# Editing an antibody Fv against an anti-sigma factor antagonist

Target, an anti-sigma factor antagonist from Phycisphaerae: MSELRTSTEMVPSARVEGDALVLSVRGEIDLHNSPELRTEVLDLLNKQSPKRLILNLGQVPYMDSSAIAVLVESLQKVRKSGGRVLLTDLQPRVKSLLEIARLGSIFVICKDEAEALTK

Starting Fv: VH: EVQLVESGGGLVQPGGSLRLSCAASGFTFSDYEMNWVRQAPGKGLEWVSYISDSGGEIYYADSVKGRFTISRDNAKNSLYLQMNSLRAEDTAVYYCAREFNILKELPELTAMDYWGQGTLVTVSS VL: DIVMTQSPLSLPVTPGEPASISCRSSQSLKNRRFINLLDWYLQKPGQSPQLLIYLVSIRASGVPDRFSGSGSGTDFTLKISRVEAEDVGVYYCMQKVEGYTFGQGTRLEIK

Computed backbone of the complex, before any changes:
């Protein structure tokens, strides 16, 4: 396990565990702050090229369509190296958004990071 | 069960007209954008026209613009293609295809997930 | 106008072997949100086209995981890890960043 430096308050922690890049995300994500999230996630993906991008959304009470666009871009990026995106610790509003948009089959939804790391 | 059934194809002379219909069932038709896509015999696929779920946005391929008119009747679960001034190069199987959005707020994140069986239009003298 | 070029145009494959189909565009398929807008369709013999993969890498419902898509910008690839007899047909890529344009198709057949 290797801790990584992060540059935004939206990503309070990042680490490498095996072939997984594990990010904690914090706060509501909307049009105004999604560019900062995008930049940090993509920078880490470029450096680490993981087989699993694990996003812990336990501190994310809300997401809108701009956040969804960042997740889709991240998926396309990770797939370039054959990887997957896993989402953990979903709060009810975020879980509902992903189910309404039928994104639950696109991303691997896990209860927590421990489950995601077994996948 | 999602079904899309095209009809109205047939033989027509150059300069003639045909009206294609696509009957939809098994889903809420008014929630979906719709397309016409054609395939000339032995050739690849060519997009023809698009119509939004409400009918408020319409686009055409340059090859048919001014000659073809797409329309829909959400009360009858039906999609139409009026084809005027037909040319030999319009000969093709015409498919209707429904298009879903992942999210309406991201209209570019779509896919044509269900296609009808097609109807053959032959333009020949 | 965006030109979509597929290669190969004909792809004979022995059952159980992998297959790879390339799709190139004359300009980037990234939209203003940096999402690549490219889909793959399969037309089996005598059938209508069916959605195989959308948004580069997302498998449509019911599509086996032996199908995978990848790519970015102008270069995209569809891979089949182990070809089965039911995979025979013509594969089309389609861009949707500026109108809709299909590639010319790749005919996959069993040799």
């Amino acid at each position: 396990m290797s801790e990584l430096r992060t540059s935004t308050e939206m990503v309070p922690s990042a680490r490498v565990e095996g072939d997984a890049l594990v990010l904690s995300v914090r706060g509501e994500i909307d049009l105004h702050n999604s560019p900062e999230l995008r930049t940090e996630v993509l920078d880490l993906l470029n450096k680490q090229s993981p087989k699993r991008l694990i996003l812990n959304l336990g501190q994310v009470p809300y997401m809108d369509s701009s956040a969804i666009a960042v997740l889709v871009e991240s998926l396309q990026k990770v797939r370039k190296s054959g990887g997957r995106v896993l989402l953990t610790d979903l709060q009810p509003r975020v879980k509902s958004l992903l189910e309404i948009a039928r994104l639950g089959s696109i991303f691997v939804i896990c209860k927590d990071e421990a489950e995601a790391l077994t996948k | 069960e999602v079904q899309l059934v095209e009809s109205g194809g047939g033989l027509v002379q150059p300069g003639g007209s045909l009206r294609l219909s696509c009957a939809a069932s098994g889903f809420t038709f008014s929630d979906y954008e719709m397309n016409w896509v054609r395939q000339a015999p032995g050739k690849g696929l060519e997009w023809v026209s698009y119509i939004s779920d409400s009918g408020g946005e319409i686009y055409y391929a340059d090859s048919v613009k001014g000659r073809f008119t797409i329309s829909r009747d959400n009360a009858k679960n039906s999609l139409y293609l009026q084809m005027n001034s037909l040319r030999a190069e319009d000969t093709a199987v015409y498919y209707c295809a429904r298009e879903f959005n992942i999210l309406k707020e991201l209209p570019e994140l779509t896919a044509m997930d269900y296609w009808g069986q097609g109807t053959l239009v032959t333009v020949s003298s | 106008d965006i030109v979509m070029t597929q290669s190969p145009l004909s792809l004979p494959v022995t059952p159980g072997e992998p297959a790879s189909i390339s799709c190139r565009s004359s300009q980037s398929l990234k939209n203003r949100r940096f999402i690549n807008l490219l889909d793959w369709y399969l037309q089996k013999p005598g059938q209508s086209p069916q959605l195989l993969i959308y948004l580069v890498s997302i498998r449509a419902s019911g599509v086996p995981d032996r199908f995978s898509g990848s790519g970015s910008g102008t270069d995209f690839t569809l891979k089949i890890s182990r070809v089965e007899a039911e995979d025979v047909g013509v594969y089309y890529c389609m861009q949707k960043v500026e109108g809709y344009t299909f590639g010319q198709g790749t005919r996959l057949e069993i040799k």

The site is mostly helical. One stretch runs from S65 to R79, with R38 and a patch around A101, L103 and I106 nearby. Target residues carry no prefix, while H: and L: mark the binder's heavy and light chains, each numbered sequentially. Every structure and binding effect here is a computed estimate, and none is measured.

## Trial 1

Q: Assuming the L:I35→V variant were built, would it beat the starting design at binding the target?

A: Probably not; it is predicted to fall far short. In CDR-L1, L:I35 rests against A69, V72 and E73. With valine, the model cannot place the binder reliably, suggesting that isoleucine's extra carbon is needed to reach this helix face.

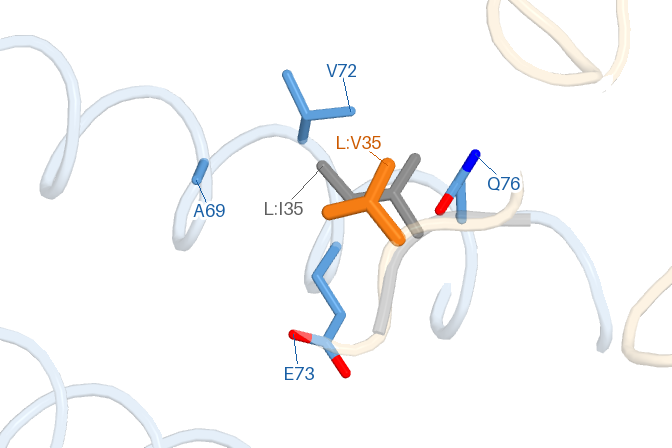
L:I35→V beside A69, V72, E73 and Q76, with the old side chain gray, the new one orange and target residues blue. Only one of the repeated predictions is pictured each time, with dashes for its possible hydrogen bonds; the text goes by what most predictions agree on, which may be fewer bonds.

## Trial 2

Q: Is H:E105→Y/L:R33→H predicted to be deleterious to binding?

A: Yes, severely. H:E105 in CDR-H3 lies against S65, and L:R33 in CDR-L1 grazes A69 and E73. Rings replace both flexible, charged side chains, and no dependable binding mode emerges. Either edit could be responsible.

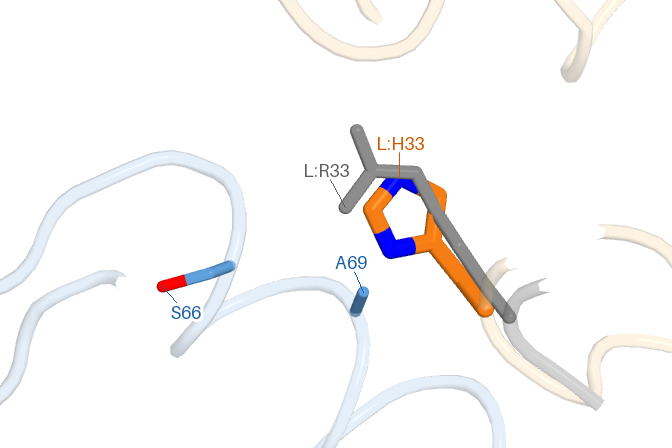
L:R33→H near S66 and A69.

## Trial 3

Q: How does L:R33→K affect predicted affinity?

A: It decreases sharply, and the binder's placement becomes uncertain. Lysine keeps the positive charge, so arginine's reach or flat guanidinium group may matter, although its faint contacts hardly explain so large a loss.

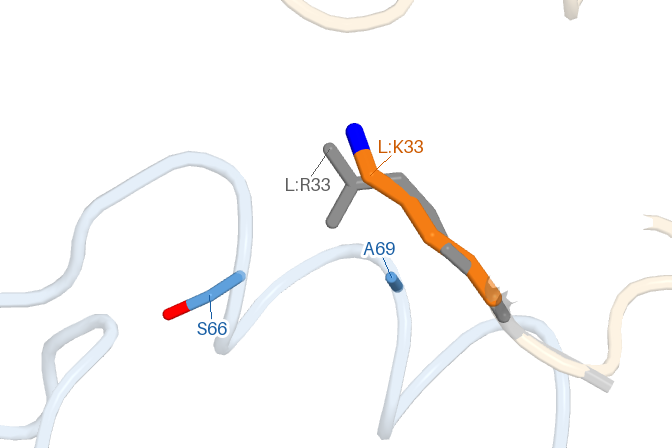
L:R33→K near S66 and A69.

## Trial 4

Q: Is H:L106→F/L:S57→N a predicted improvement over the running best?

A: No, it is a long step backward. H:L106 in CDR-H3 nestles against S65, I68 and A69, while L:S57 in CDR-L2 meets R79. The variant has no trustworthy docking. Both replacements are larger and may crowd the helix, but their effects cannot be separated.

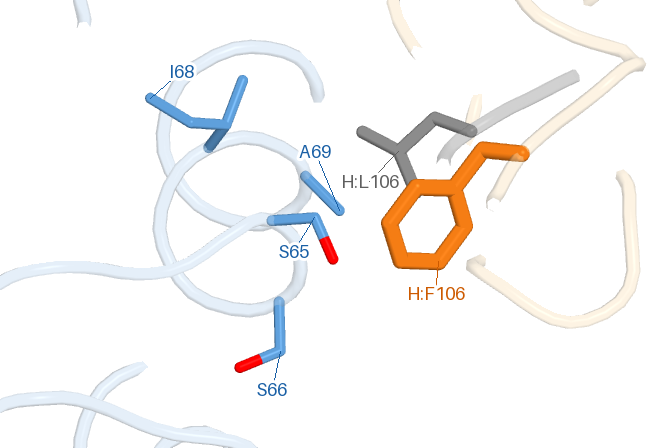
H:L106→F laid onto the earlier design's pose, with S65, S66, I68 and A69.

## Trial 5

Q: If built, would H:I102→L/L:I58→L outbind the running best?

A: Most likely, yes, by a wide predicted margin, and it becomes the running best. H:L102 in CDR-H3 leans on R102, whereas isoleucine met L103. In CDR-L2, L:L58 keeps I106 but gives up L75, and L:V56 loosens from Q76. Moving the side-chain branches outward may ease the fit, but the contacts do not explain the gain or show which edit supplies it.

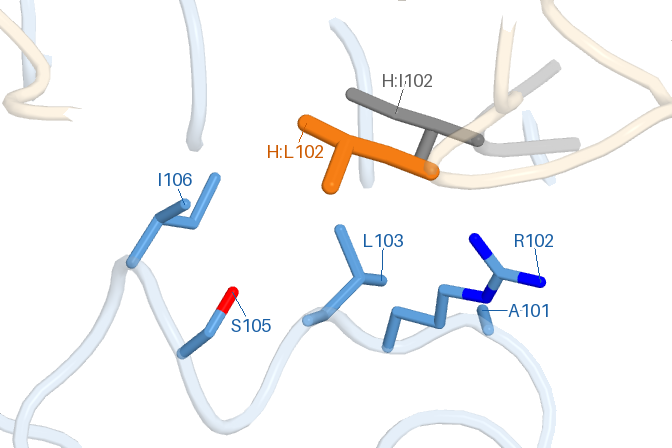
H:I102→L with A101, R102, L103, S105 and I106.

## Trial 6

Q: Is H:L103→W expected to harm binding?

A: No; it is predicted to be advantageous and is carried forward. Leucine at this CDR-H3 position touches S65, I68 and A101. Tryptophan keeps those and adds D64, L97 and L103. Its broad indole ring probably covers a largely hydrophobic patch that leucine only partly fills.

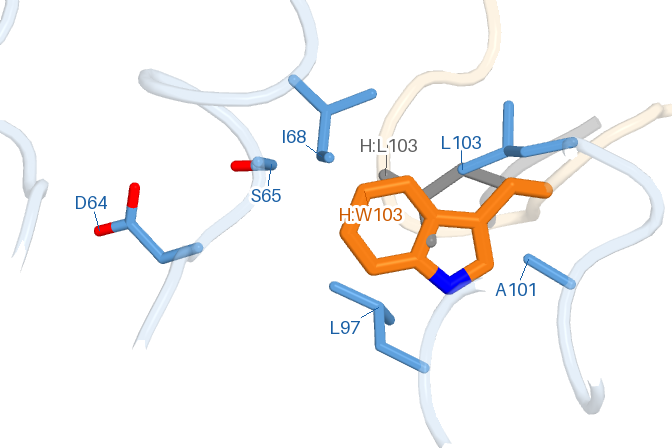
H:L103→W among D64, S65, I68, L97, A101 and L103.

## Trial 7

Q: What does L:F34→N/L:L55→F do to modelled affinity?

A: It drops steeply, with no reliable complex. The L:F34 ring in CDR-L1 lies against R38 and E73, and the L:L55 backbone in CDR-L2 hydrogen-bonds to Q76. Asparagine may offer too little surface, or added bulk may displace that backbone.

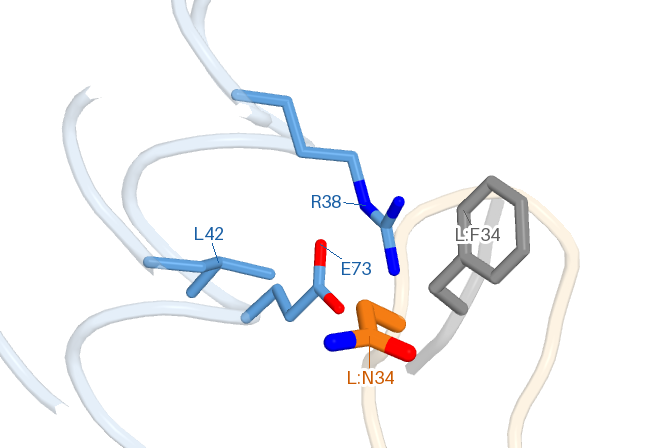
L:F34→N laid onto the earlier design's pose, with R38, L42 and E73.

## Trial 8

Q: Does L:I35→H/L:Y54→V improve on the running best?

A: No, predicted binding is far worse and the orientation is unresolved. L:I35 covers A69 and V72, nonpolar partners that plausibly suit histidine poorly. The framework residue L:Y54 only brushes I106, but shrinking it could also unsettle neighboring CDR-L2.

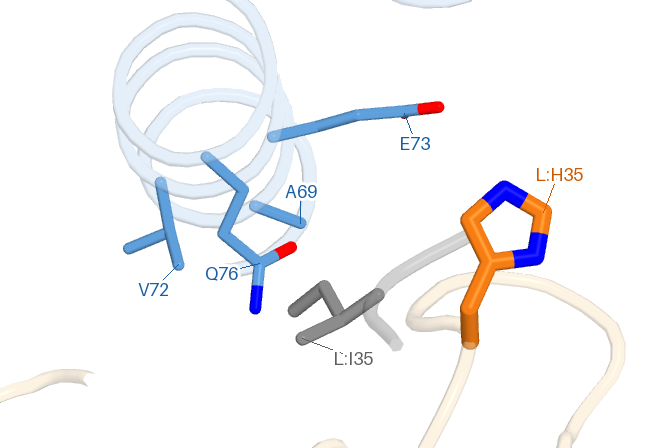
L:I35→H with A69, V72, E73 and Q76.

## Trial 9

Q: Would H:F100→M/H:W103→L, once made, beat the running best?

A: Probably not; it is predicted to trail badly. The broad H:W103 contact is given up, H:F100 no longer offers a ring at the edge of R102, and the model finds no convincing arrangement. Since the Trial 5 design docks with H:L103, methionine probably contributes, perhaps by weakening support for CDR-H3.

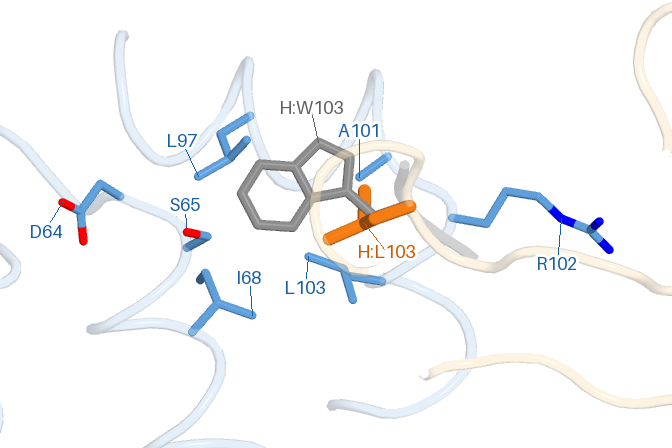
H:W103→L laid onto the earlier design's pose, with D64, S65, I68, L97, A101, R102 and L103.

## Trial 10

Q: Is H:L102→H/L:F34→E/L:I35→V deleterious in the prediction?

A: Yes, strongly, and placement is unreliable. In the running best, H:L102 makes a backbone-to-backbone hydrogen bond with R102 and sits against R102 and I106. Histidine is more polar, while glutamate at L:34 could repel E73. L:I35→V is damaging alone in Trial 1, so the other edits cannot be judged separately.

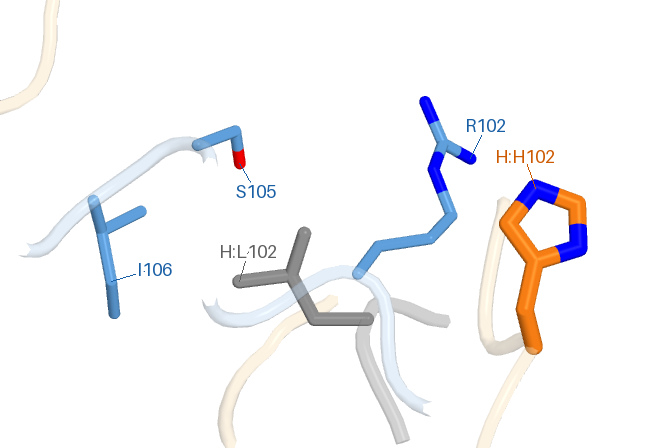
H:L102→H laid onto the earlier design's pose, with R102, S105 and I106.

## Trial 11

Q: Evaluate the effect of H:W103→Y/H:L109→I on computed affinity.

A: It decreases greatly. Tyrosine keeps tryptophan's partners except D64. Further along CDR-H3, H:L109 presses on V72, whereas isoleucine only skims V72, L103 and I106. H:L102 also trades I106 for L103, and H:L106 loses S65. The loop seems to sit less snugly, through either edit or both.

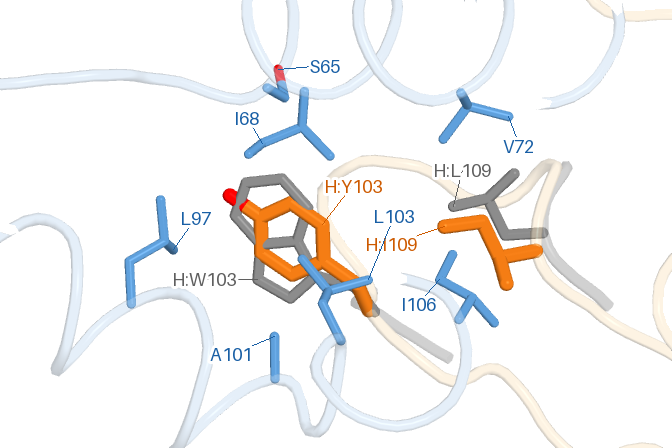
H:W103→Y/H:L109→I with S65, I68, V72, L97, A101, L103 and I106.

## Trial 12

Q: Is H:E33→N/L:F34→Y/L:V56→Q an improvement over the running best?

A: Yes, it is a predicted improvement, and all three edits are kept. In CDR-L2, L:V56 hardly reaches Q76, but glutamine lies against it and hydrogen-bonds to its backbone. L:S57 gains a backbone hydrogen bond to R79. L:Y34 preserves the ring against R38 and E73, and neither residue at H:33 in CDR-H1 steadily touches the target. The new bonds may help, though no edit is isolated.

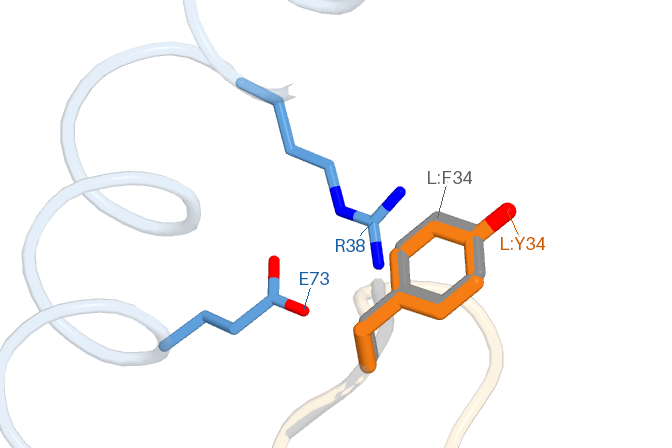
L:F34→Y with R38 and E73.

## Trial 13

Q: Assuming L:R33→L/L:L58→F/L:R59→K were built, would it bind better than the running best?

A: Probably not; it is predicted to be much weaker, with no settled binding mode. L:R33 now rests on A69, L:L58 meets I106, and L:R59 in CDR-L2 sits near the like-charged R79. Lysine leaves that charge pairing in place, and phenylalanine may be too bulky. Given Trial 3, losing L:R33 is also suspect.

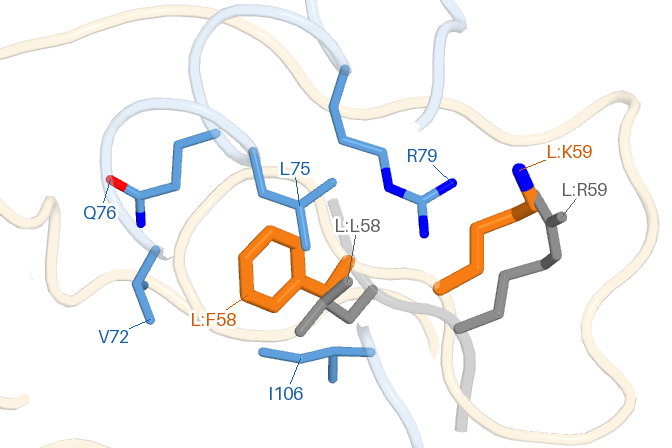
L:L58→F/L:R59→K with V72, L75, Q76, R79 and I106.

## Trial 14

Q: Is H:Y32→W/L:Q56→Y expected to be deleterious to binding?

A: Yes, markedly. Yet tryptophan in CDR-H1 grazes R102 just as tyrosine does, L:Y56 keeps both the packing and the hydrogen bond with Q76, and L:L58 gains R79. The contacts do not account for this loss.

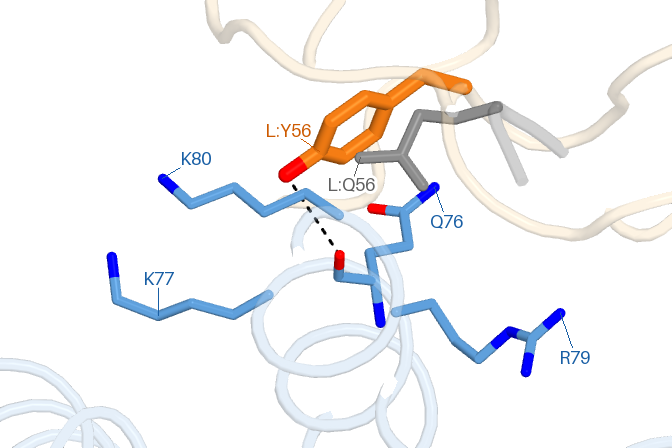
L:Q56→Y with Q76, K77, R79 and K80.

## Trial 15

Q: How does L:G99→P affect predicted affinity?

A: There is no discernible effect, so the running best stays. Neither residue at this CDR-L3 position has lasting target contact, and the loop apparently tolerates proline's stiffer backbone.

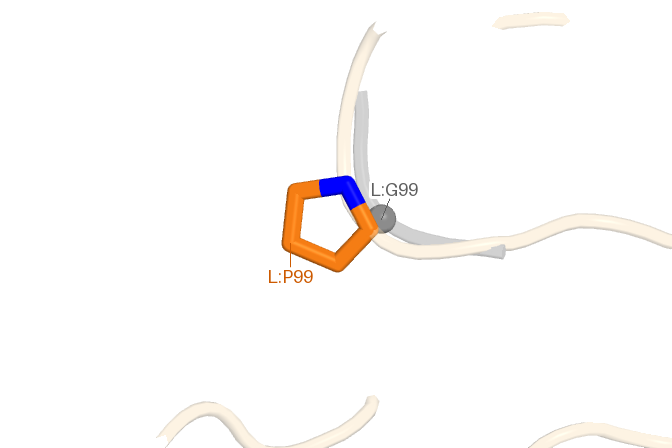
L:G99→P, with no target residue close enough to be drawn.

## Trial 16

Q: Is H:W103→L/L:Q56→G an improvement over the running best?

A: No, it is a large predicted step backward, and the docking becomes doubtful. Leucine offers less surface to the patch around I68 and L97, while glycine removes the side chain that bonds to Q76. Weakening both regions together plausibly explains the loss.

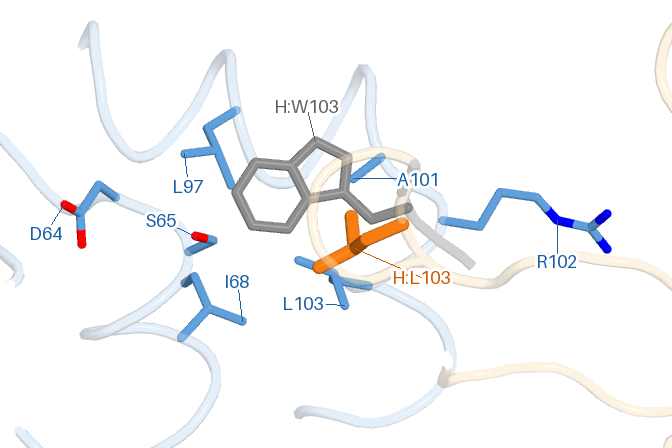
H:W103→L laid onto the earlier design's pose, with D64, S65, I68, L97, A101, R102 and L103.

## What this target wants from a binder

The overall best comes from Trial 12 and carries H:E33→N/H:I102→L/H:L103→W/L:F34→Y/L:V56→Q/L:I58→L. It is predicted to bind far better than the start, with a confidently modelled interface.

Final Fv: VH: EVQLVESGGGLVQPGGSLRLSCAASGFTFSDYNMNWVRQAPGKGLEWVSYISDSGGEIYYADSVKGRFTISRDNAKNSLYLQMNSLRAEDTAVYYCAREFNLWKELPELTAMDYWGQGTLVTVSS VL: DIVMTQSPLSLPVTPGEPASISCRSSQSLKNRRYINLLDWYLQKPGQSPQLLIYLQSLRASGVPDRFSGSGSGTDFTLKISRVEAEDVGVYYCMQKVEGYTFGQGTRLEIK

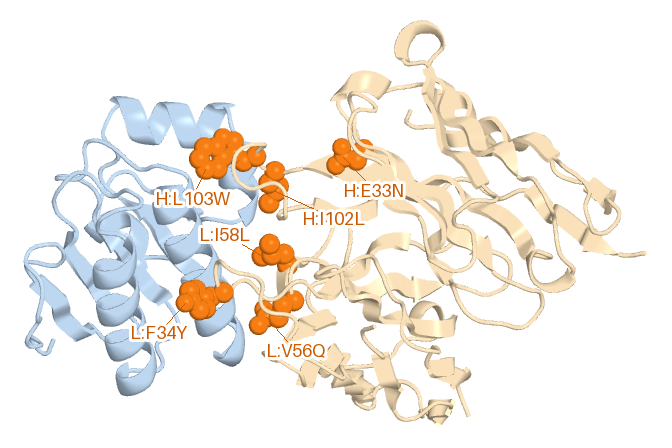
The final complex, with the target pale blue, the binder pale orange and side chains that differ from the start as orange spheres.

The predictions favor a hydrophobic CDR-H3. H:W103, the only gain isolated by a single edit, spans the patch around I68, L97, A101 and L103. Leucines at H:102, H:106 and H:109 cover R102 and I106, S65 to A69, and V72, respectively.

On the light chain, they favor arginine at L:33, an aromatic ring at L:34 against R38 and E73, isoleucine at L:35 over A69 and V72, and leucine at L:58 against I106. Polar contacts hold the helix's far end: L:N36, L:Q56 and the L:L55 backbone bond to Q76, and the L:S57 backbone bonds to R79.

The predictions argue against shrinking H:W103 or L:I35 and against replacing L:R33, even with lysine. Extra bulk at H:106 or L:58 and small or acidic residues at L:34 also look risky, although these appear only alongside other edits.